Recognition of ferrous iron transport protein A by an antibody Fv

A glutamate on a strand near the C-terminus of ferrous iron transport protein A had unusually mixed company. In the starting complex it lay beside an arginine and a glutamate of the antibody's heavy chain and an isoleucine of its light chain. All structures and binding outcomes described here were computed by a model, and none was measured.

Target sequence: MKLSELIKGNRAEIIKINADKALRDRLTSFGVMRGEELTVKGCSIAKQTMEIEVGSTLIALRADEADKIEVEKIDS

Starting Fv: VH: QVQLVQSGAEVKKPGASVKVSCKASGYTFTDERVHWVRQAPGQGLEWMGRIIVDDGLTKYAPRLQDRVTMTRDTSTSTVYMELSSLRSEDTAVYYCAREEDDSLAYWGQGTTVTVSS VL: DVVMTQSPLSLPVTLGQPASISCKSSQSFLNSKNRIYLNWFQQRPGQSPRRLIYWGSTRASGVPDRFSGSGSGTDFTLKISRVEAEDVGVYYCMQTDVIPYTFGQGTRLEIK

Backbone model:
Amino acid sequence: MKLSELIKGNRAEIIKINADKALRDRLTSFGVMRGEELTVKGCSIAKQTMEIEVGSTLIALRADEADKIEVEKIDS
Amino acid sequence: QVQLVQSGAEVKKPGASVKVSCKASGYTFTDERVHWVRQAPGQGLEWMGRIIVDDGLTKYAPRLQDRVTMTRDTSTSTVYMELSSLRSEDTAVYYCAREEDDSLAYWGQGTTVTVSS
Amino acid sequence: DVVMTQSPLSLPVTLGQPASISCKSSQSFLNSKNRIYLNWFQQRPGQSPRRLIYWGSTRASGVPDRFSGSGSGTDFTLKISRVEAEDVGVYYCMQTDVIPYTFGQGTRLEIK
């Protein structure tokens, strides 16, 4: 399951990051890595963007960036 | 030709632990995900958790998370499931299964664990 | 936990006749790509489960085309167009949308 499939309000665990070095380094600098839990805070279909919360940090991703992150959705 | 071969049947007393092995053969990649599923006699299937073989990242069913431990040995292409503090209701057939296509594609032959007082 | 409810729990069928098994989830599997994380398994007597269907309707390799899956939202169906003797066993649906993954109770298919 890819992060880009999730909708607002979903919680998930990050299980794999298939990103290039630039995206991986950016995500790591925010503490976004395998084993971390996220919450989808918003999605914009028109802008093809997603906002996620990891810990107390809000992060904006393009849809193509979210496609590179594998997750497992968590029942709330 | 993926095959998952599990260790043999076990008989345990309440309060003991059991460790079941699941060895992959054929063309198995190191980043696969292996799940464990159990089936009590005459009952349905219960998902216990999974391990990602690459780095050993685990996720357990909340009902079992305090008693289950999954590990792997990449040099032997083997995963392990250990269940502690055994009770009679833990009597079941335990299956390992390899994930493919967001599903459980290949299943081991099952390992019968009997917990008797 | 998502509860998966199968019906019927017991399904006696005459050889060569169709069979239909229902699976209902306690919540919808909504996502932005409309992918269906629902699976069907067959367990023959004394055997391990075997995957039949994944992604709601995709047949696994080696599964006869008399097996088909359909449904969306909360309601899913496994159909066997013509039951054969080797189809005897227990059929399970399973959701892989959200952790913990959960199975239906099973449907026992028997030849009457």

Antibody residues are marked heavy or light and numbered sequentially along each chain, not by an antibody convention. Each mutant was made from the running best, initially the starting Fv, and compared with it.

Tyrosine in place of heavy Asp54, in CDR-H2, left predicted affinity about the same. The aspartate had formed a salt bridge with target Arg34, which the tyrosine only grazed, and heavy Leu57 slipped off target Ile15. The bridge seemed to be worth little, as is common where water competes for the charges.

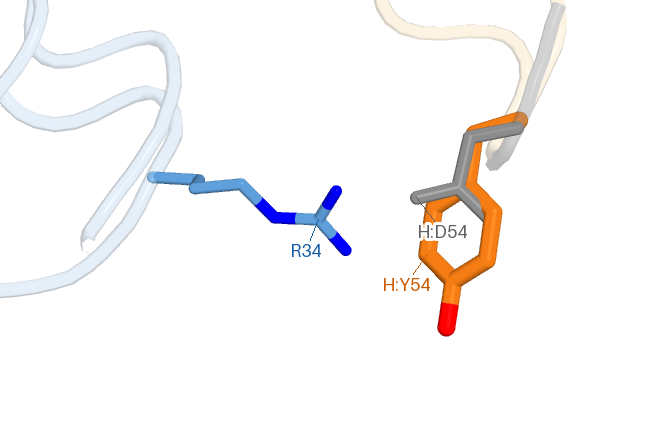
Tyrosine (orange) in place of heavy Asp54 (gray), beside target Arg34 (blue). Each close-up shows one of several predicted models, with close polar atoms joined by dashes; the text counts only contacts that most of the models share.

The next mutant had histidine in place of heavy Arg50, alanine in place of both heavy Asp55 and light Leu30, and serine in place of light Ile99. It came out behind in the prediction. Histidine and serine hydrogen-bonded to target Glu72, but the salt bridges from heavy Arg50 to that residue, heavy Asp55 to target Arg34 and heavy Arg33 to target Glu70 disappeared. Neutral bonds may have been poor substitutes, though no single edit could be blamed.

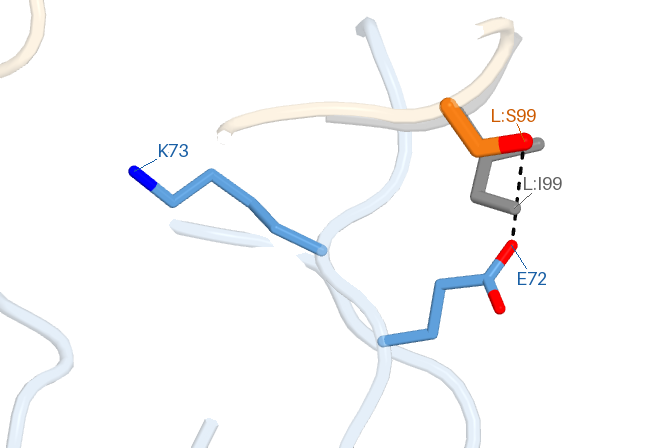
Serine in place of light Ile99, with target Glu72 and Lys73.

With tyrosine in place of both heavy Asp102 and light Ile99, tryptophan in place of light Ser32 and threonine in place of light Val98, predicted affinity fell. The tryptophan reached target Ile7, Cys43 and Ile45. Light Tyr99, however, lacked the isoleucine's packing against target Glu72 and its backbone bond to target Asp75, and heavy Ile52 left target Ile15. The new hydrophobic contacts apparently did not offset the other changes.

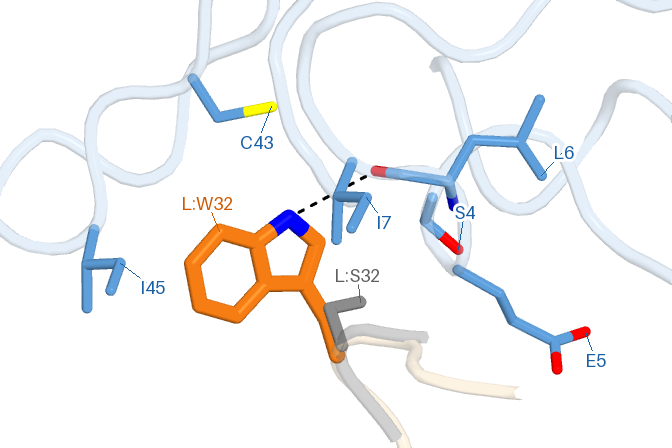
Tryptophan in place of light Ser32, with target Glu5, Ile7, Cys43 and Ile45.

Serine in place of heavy Leu57, in CDR-H2, made the Fv less likely to bind, by the model. Leucine had rested against target Ile15, whereas serine found no lasting partner. Since that particular contact had lapsed harmlessly before, the loss of nonpolar bulk in this area was a likelier cause.

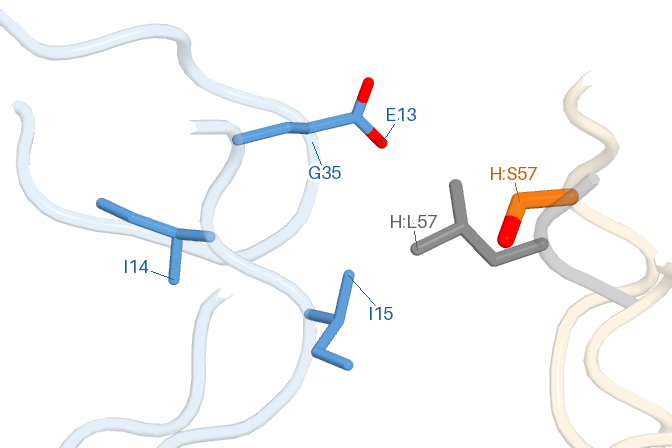
Serine in place of heavy Leu57, with target Glu13, Ile14, Ile15 and Gly35.

A mutant with tyrosine in place of heavy Asp55 scored about level with the running best. The ring lay against target Arg34, as the aspartate had, but the salt bridges from heavy positions 54 and 55 were both gone. Packing seemed to serve this arginine about as well as charge pairing.

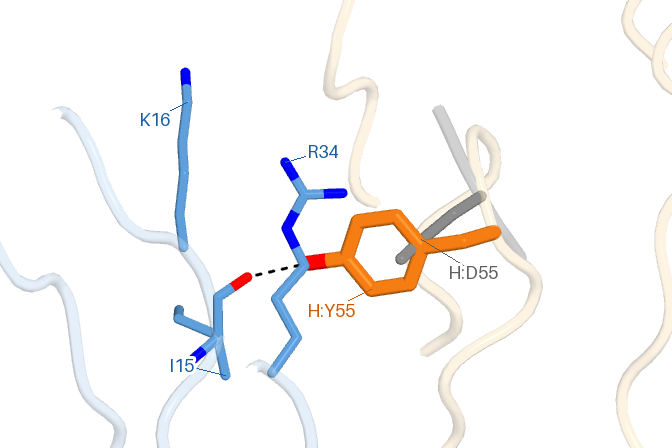
Tyrosine in place of heavy Asp55, with target Ile15, Lys16 and Arg34.

Aspartate in place of light Asn31, in CDR-L1, lowered predicted affinity. The asparagine had packed against Glu5 in a target helix. The aspartate hardly reached it, and neighbouring light Ser32 lost its hydrogen bonds to the backbone of target Ser4 and Glu5. Repulsion between the carboxylates may have displaced the loop.

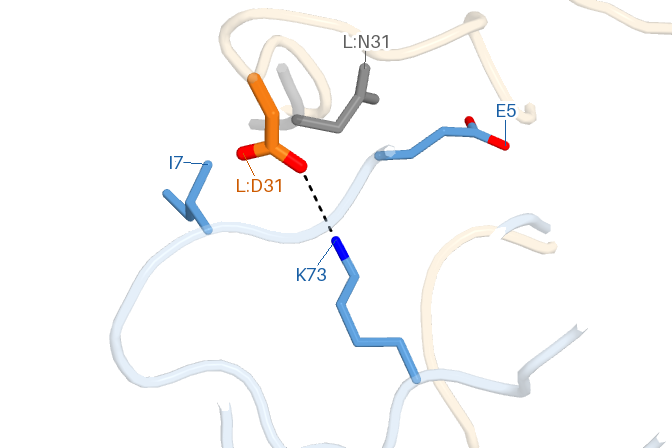
Aspartate in place of light Asn31, with target Glu5, Ile7 and Lys73.

Methionine in place of heavy Arg50, in CDR-H2, came out far behind in the prediction. The arginine had formed a salt bridge with target Glu72, and the model could not place the mutant reliably on the target. Methionine offers length without charge, so the positive charge probably mattered, perhaps especially because heavy Glu99 also lay near target Glu72.

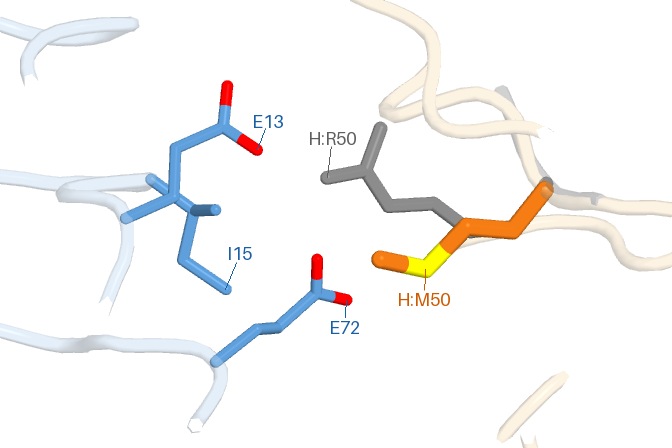
Methionine in place of heavy Arg50, laid onto the earlier pose, with target Glu13, Ile15 and Glu72.

Isoleucine in place of light Asp97, in CDR-L3, scored below the running best. A salt bridge to target Lys73 gave way to packing against target Met1, and heavy Leu57 lost touch with target Ile15. The new contact apparently did not repay leaving the lysine.

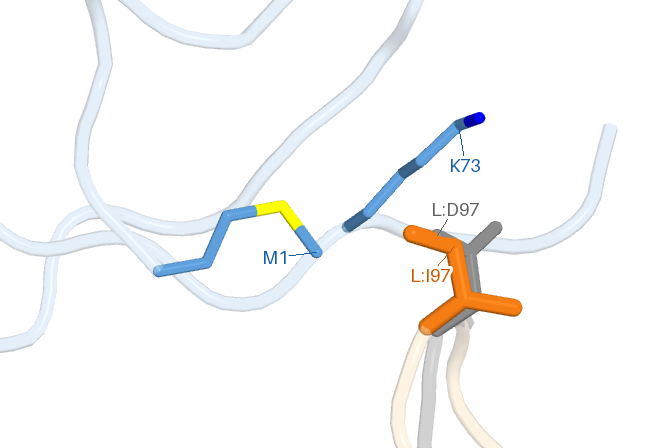
Isoleucine in place of light Asp97, with target Met1 and Lys73.

With tyrosine in place of heavy Asp31, in CDR-H1, the prediction hardly moved. The aspartate's salt bridge to target Lys16 became a glancing contact, which suggested that this pair contributed little.

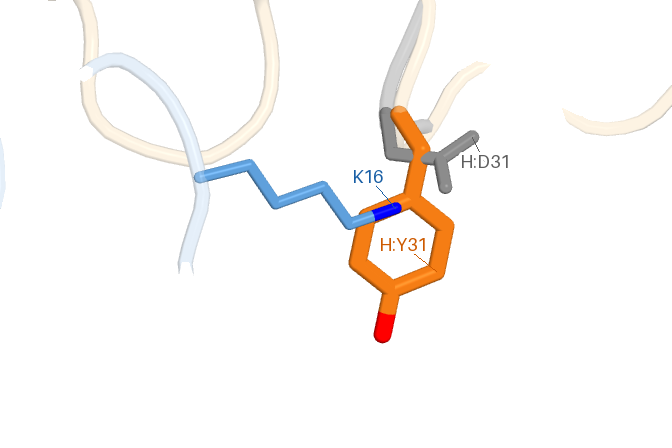
Tyrosine in place of heavy Asp31, with target Lys16.

Another mutant combined leucine in place of heavy Arg50, proline in place of light Leu30, glutamate in place of light Tyr37 and arginine in place of light Pro100. Predicted affinity fell steeply. No trustworthy arrangement of the complex emerged, so new contacts could not be read. Losing the heavy arginine's bridge might have sufficed, and an acid replacing the tyrosine that had bonded to target Glu5 may have added repulsion.

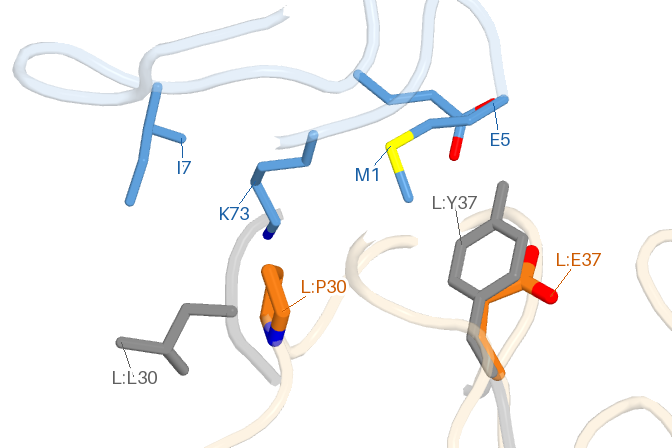
Glutamate in place of light Tyr37 and proline in place of light Leu30, laid onto the earlier pose, with target Met1, Glu5, Ile7 and Lys73.

Leucine in place of light Ile99, in CDR-L3, came out ahead in the prediction, and this mutant became the running best. Both residues packed against target Glu72 and made backbone hydrogen bonds with target Lys73 and Asp75, so the contacts did not explain the gain. Leucine branches farther from the backbone and may simply have fitted more easily.

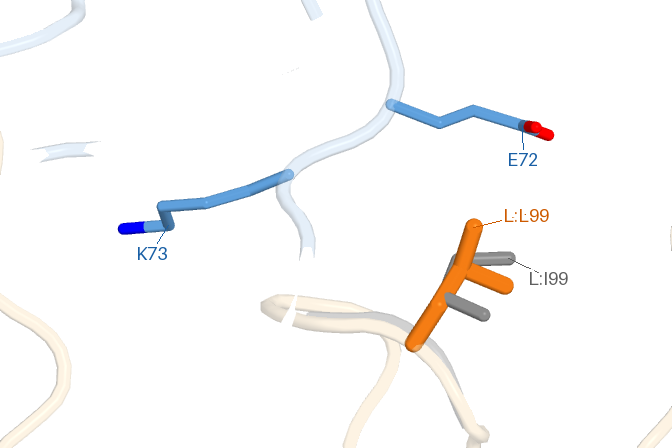
Leucine in place of light Ile99, with target Glu72 and Lys73.

On that background, phenylalanine in place of light Tyr37, in CDR-L1, made binding less likely, by the model. The ring still met target Met1, but the hydrogen bond to target Glu5 went with the hydroxyl, and light Leu30 lost a backbone bond to target Lys73. A new salt bridge from light Arg35 to target Glu5 did not compensate, suggesting that the hydroxyl had value of its own.

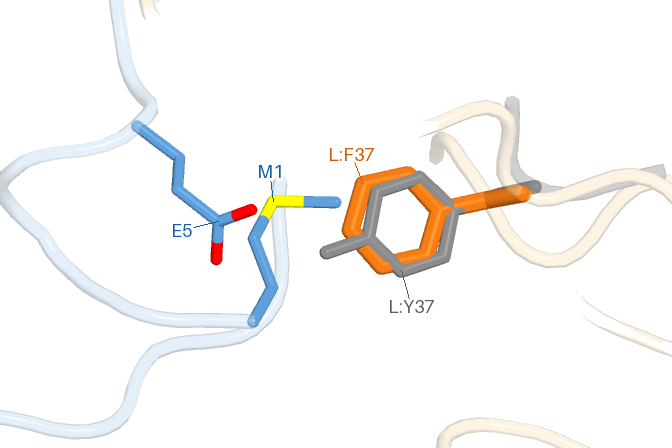
Phenylalanine in place of light Tyr37, with target Met1 and Glu5.

Glutamate in place of heavy Asp31, glutamine in place of light Leu30, arginine in place of light Tyr37 and leucine in place of light Asp97 together scored far below the running best. The glutamate kept the bridge to target Lys16, and the arginine paired with target Glu5. Yet light Asn31 and Ser32 lost contacts with that helix, and light positions 30 and 97 both gave up their bonds to target Lys73. The damage seemed to lie in the light chain, but could not be assigned to one edit.

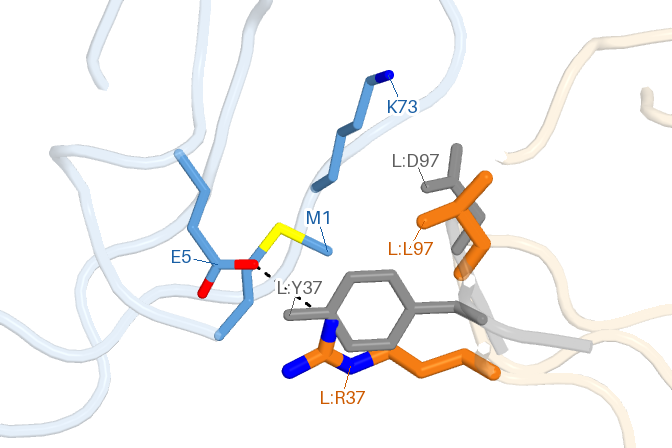
Arginine in place of light Tyr37 and leucine in place of light Asp97, with target Met1, Glu5 and Lys73.

Tryptophan in place of light Leu30, in CDR-L1, made no clear difference to predicted affinity and was not kept. The backbone bond to target Lys73 dwindled to a faint contact, while heavy Arg33 gained packing against target Ile15. The position appeared to tolerate bulk without profiting from it.

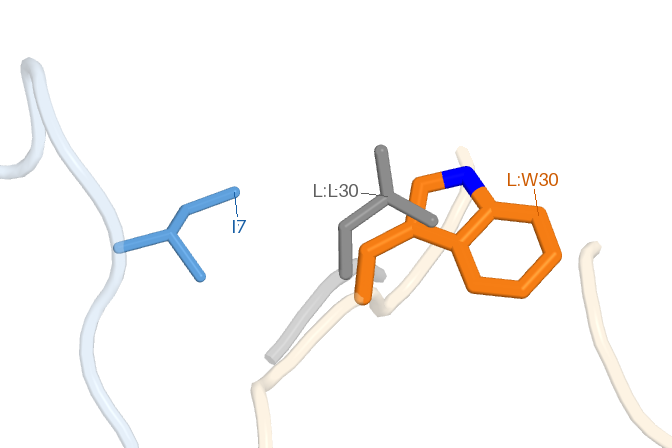
Tryptophan in place of light Leu30, with target Ile7.

A further mutant had leucine in place of heavy Asp55, alanine in place of light Ser32, glutamate in place of light Lys33 and phenylalanine in place of light Asp97. Predicted affinity rose, and all four edits were kept. The leucine retained packing against target Arg34 without the salt bridge. The alanine preserved the backbone-to-backbone bond with target Glu5, though the serine's other hydrogen bonds were lost. The glutamate still lay against target Glu5 and added a hydrogen bond to target Ser4, despite the like charges of target Glu5 and Asp67 nearby.

The phenylalanine gave up a salt bridge but packed against both target Met1 and Lys73, where isoleucine had engaged only the methionine. An aromatic face can suit both of these long side chains. Elsewhere, heavy Arg50 added a bridge to target Glu13, and light Tyr101 bonded to target Glu72. Any of these changes could have contributed, since none of the edits was tried alone.

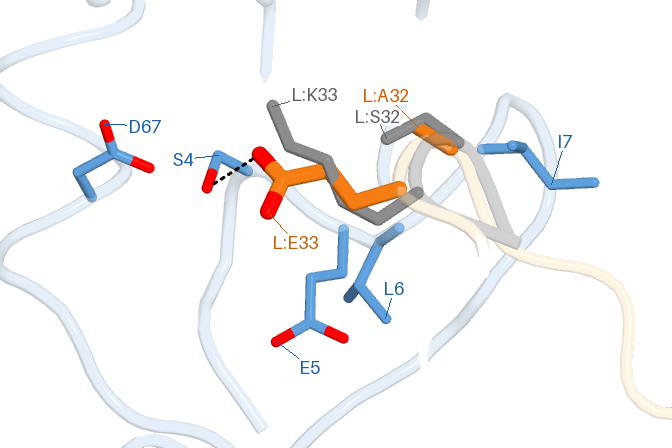
Alanine in place of light Ser32 and glutamate in place of light Lys33, with target Ser4, Glu5 and Asp67.

The best design overall thus carried heavy Leu55 and light Ala32, Glu33, Phe97 and Leu99. It came out ahead of the starting Fv in the prediction, with a confidently modelled interface.

Final Fv: VH: QVQLVQSGAEVKKPGASVKVSCKASGYTFTDERVHWVRQAPGQGLEWMGRIIVDLGLTKYAPRLQDRVTMTRDTSTSTVYMELSSLRSEDTAVYYCAREEDDSLAYWGQGTTVTVSS VL: DVVMTQSPLSLPVTLGQPASISCKSSQSFLNAENRIYLNWFQQRPGQSPRRLIYWGSTRASGVPDRFSGSGSGTDFTLKISRVEAEDVGVYYCMQTFVLPYTFGQGTRLEIK

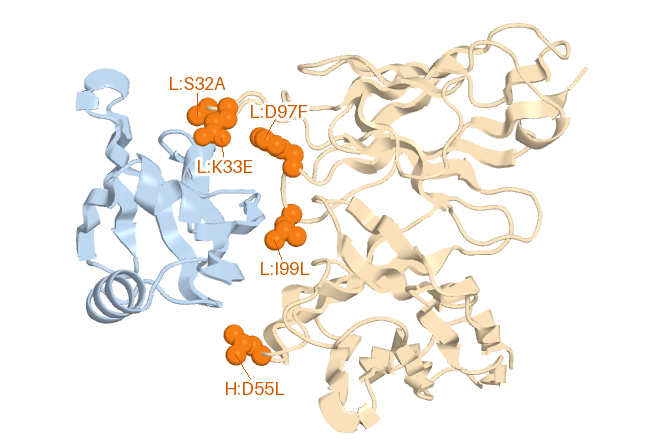
The whole final complex, with the target pale blue, the Fv pale orange and side chains that differ from the start as orange spheres.

The predictions favored, most clearly, an arginine at heavy 50 facing target Glu72. They also favored leucine at light 99, with its backbone bonded to the same strand, tyrosine at light 37 spanning target Met1 and Glu5, neutral asparagine at light 31, and nonpolar bulk at heavy 57. Light 97 appeared to need a side chain that engaged target Lys73, whether aspartate or, alongside other edits, phenylalanine. Heavy 31, 54 and 55 and light 30 each tolerated an aromatic residue. The edits to avoid, by the model, were removing the charge at heavy 50 or the hydroxyl at light 37, shrinking heavy 57 to serine, and placing aspartate at light 31 or isoleucine at light 97.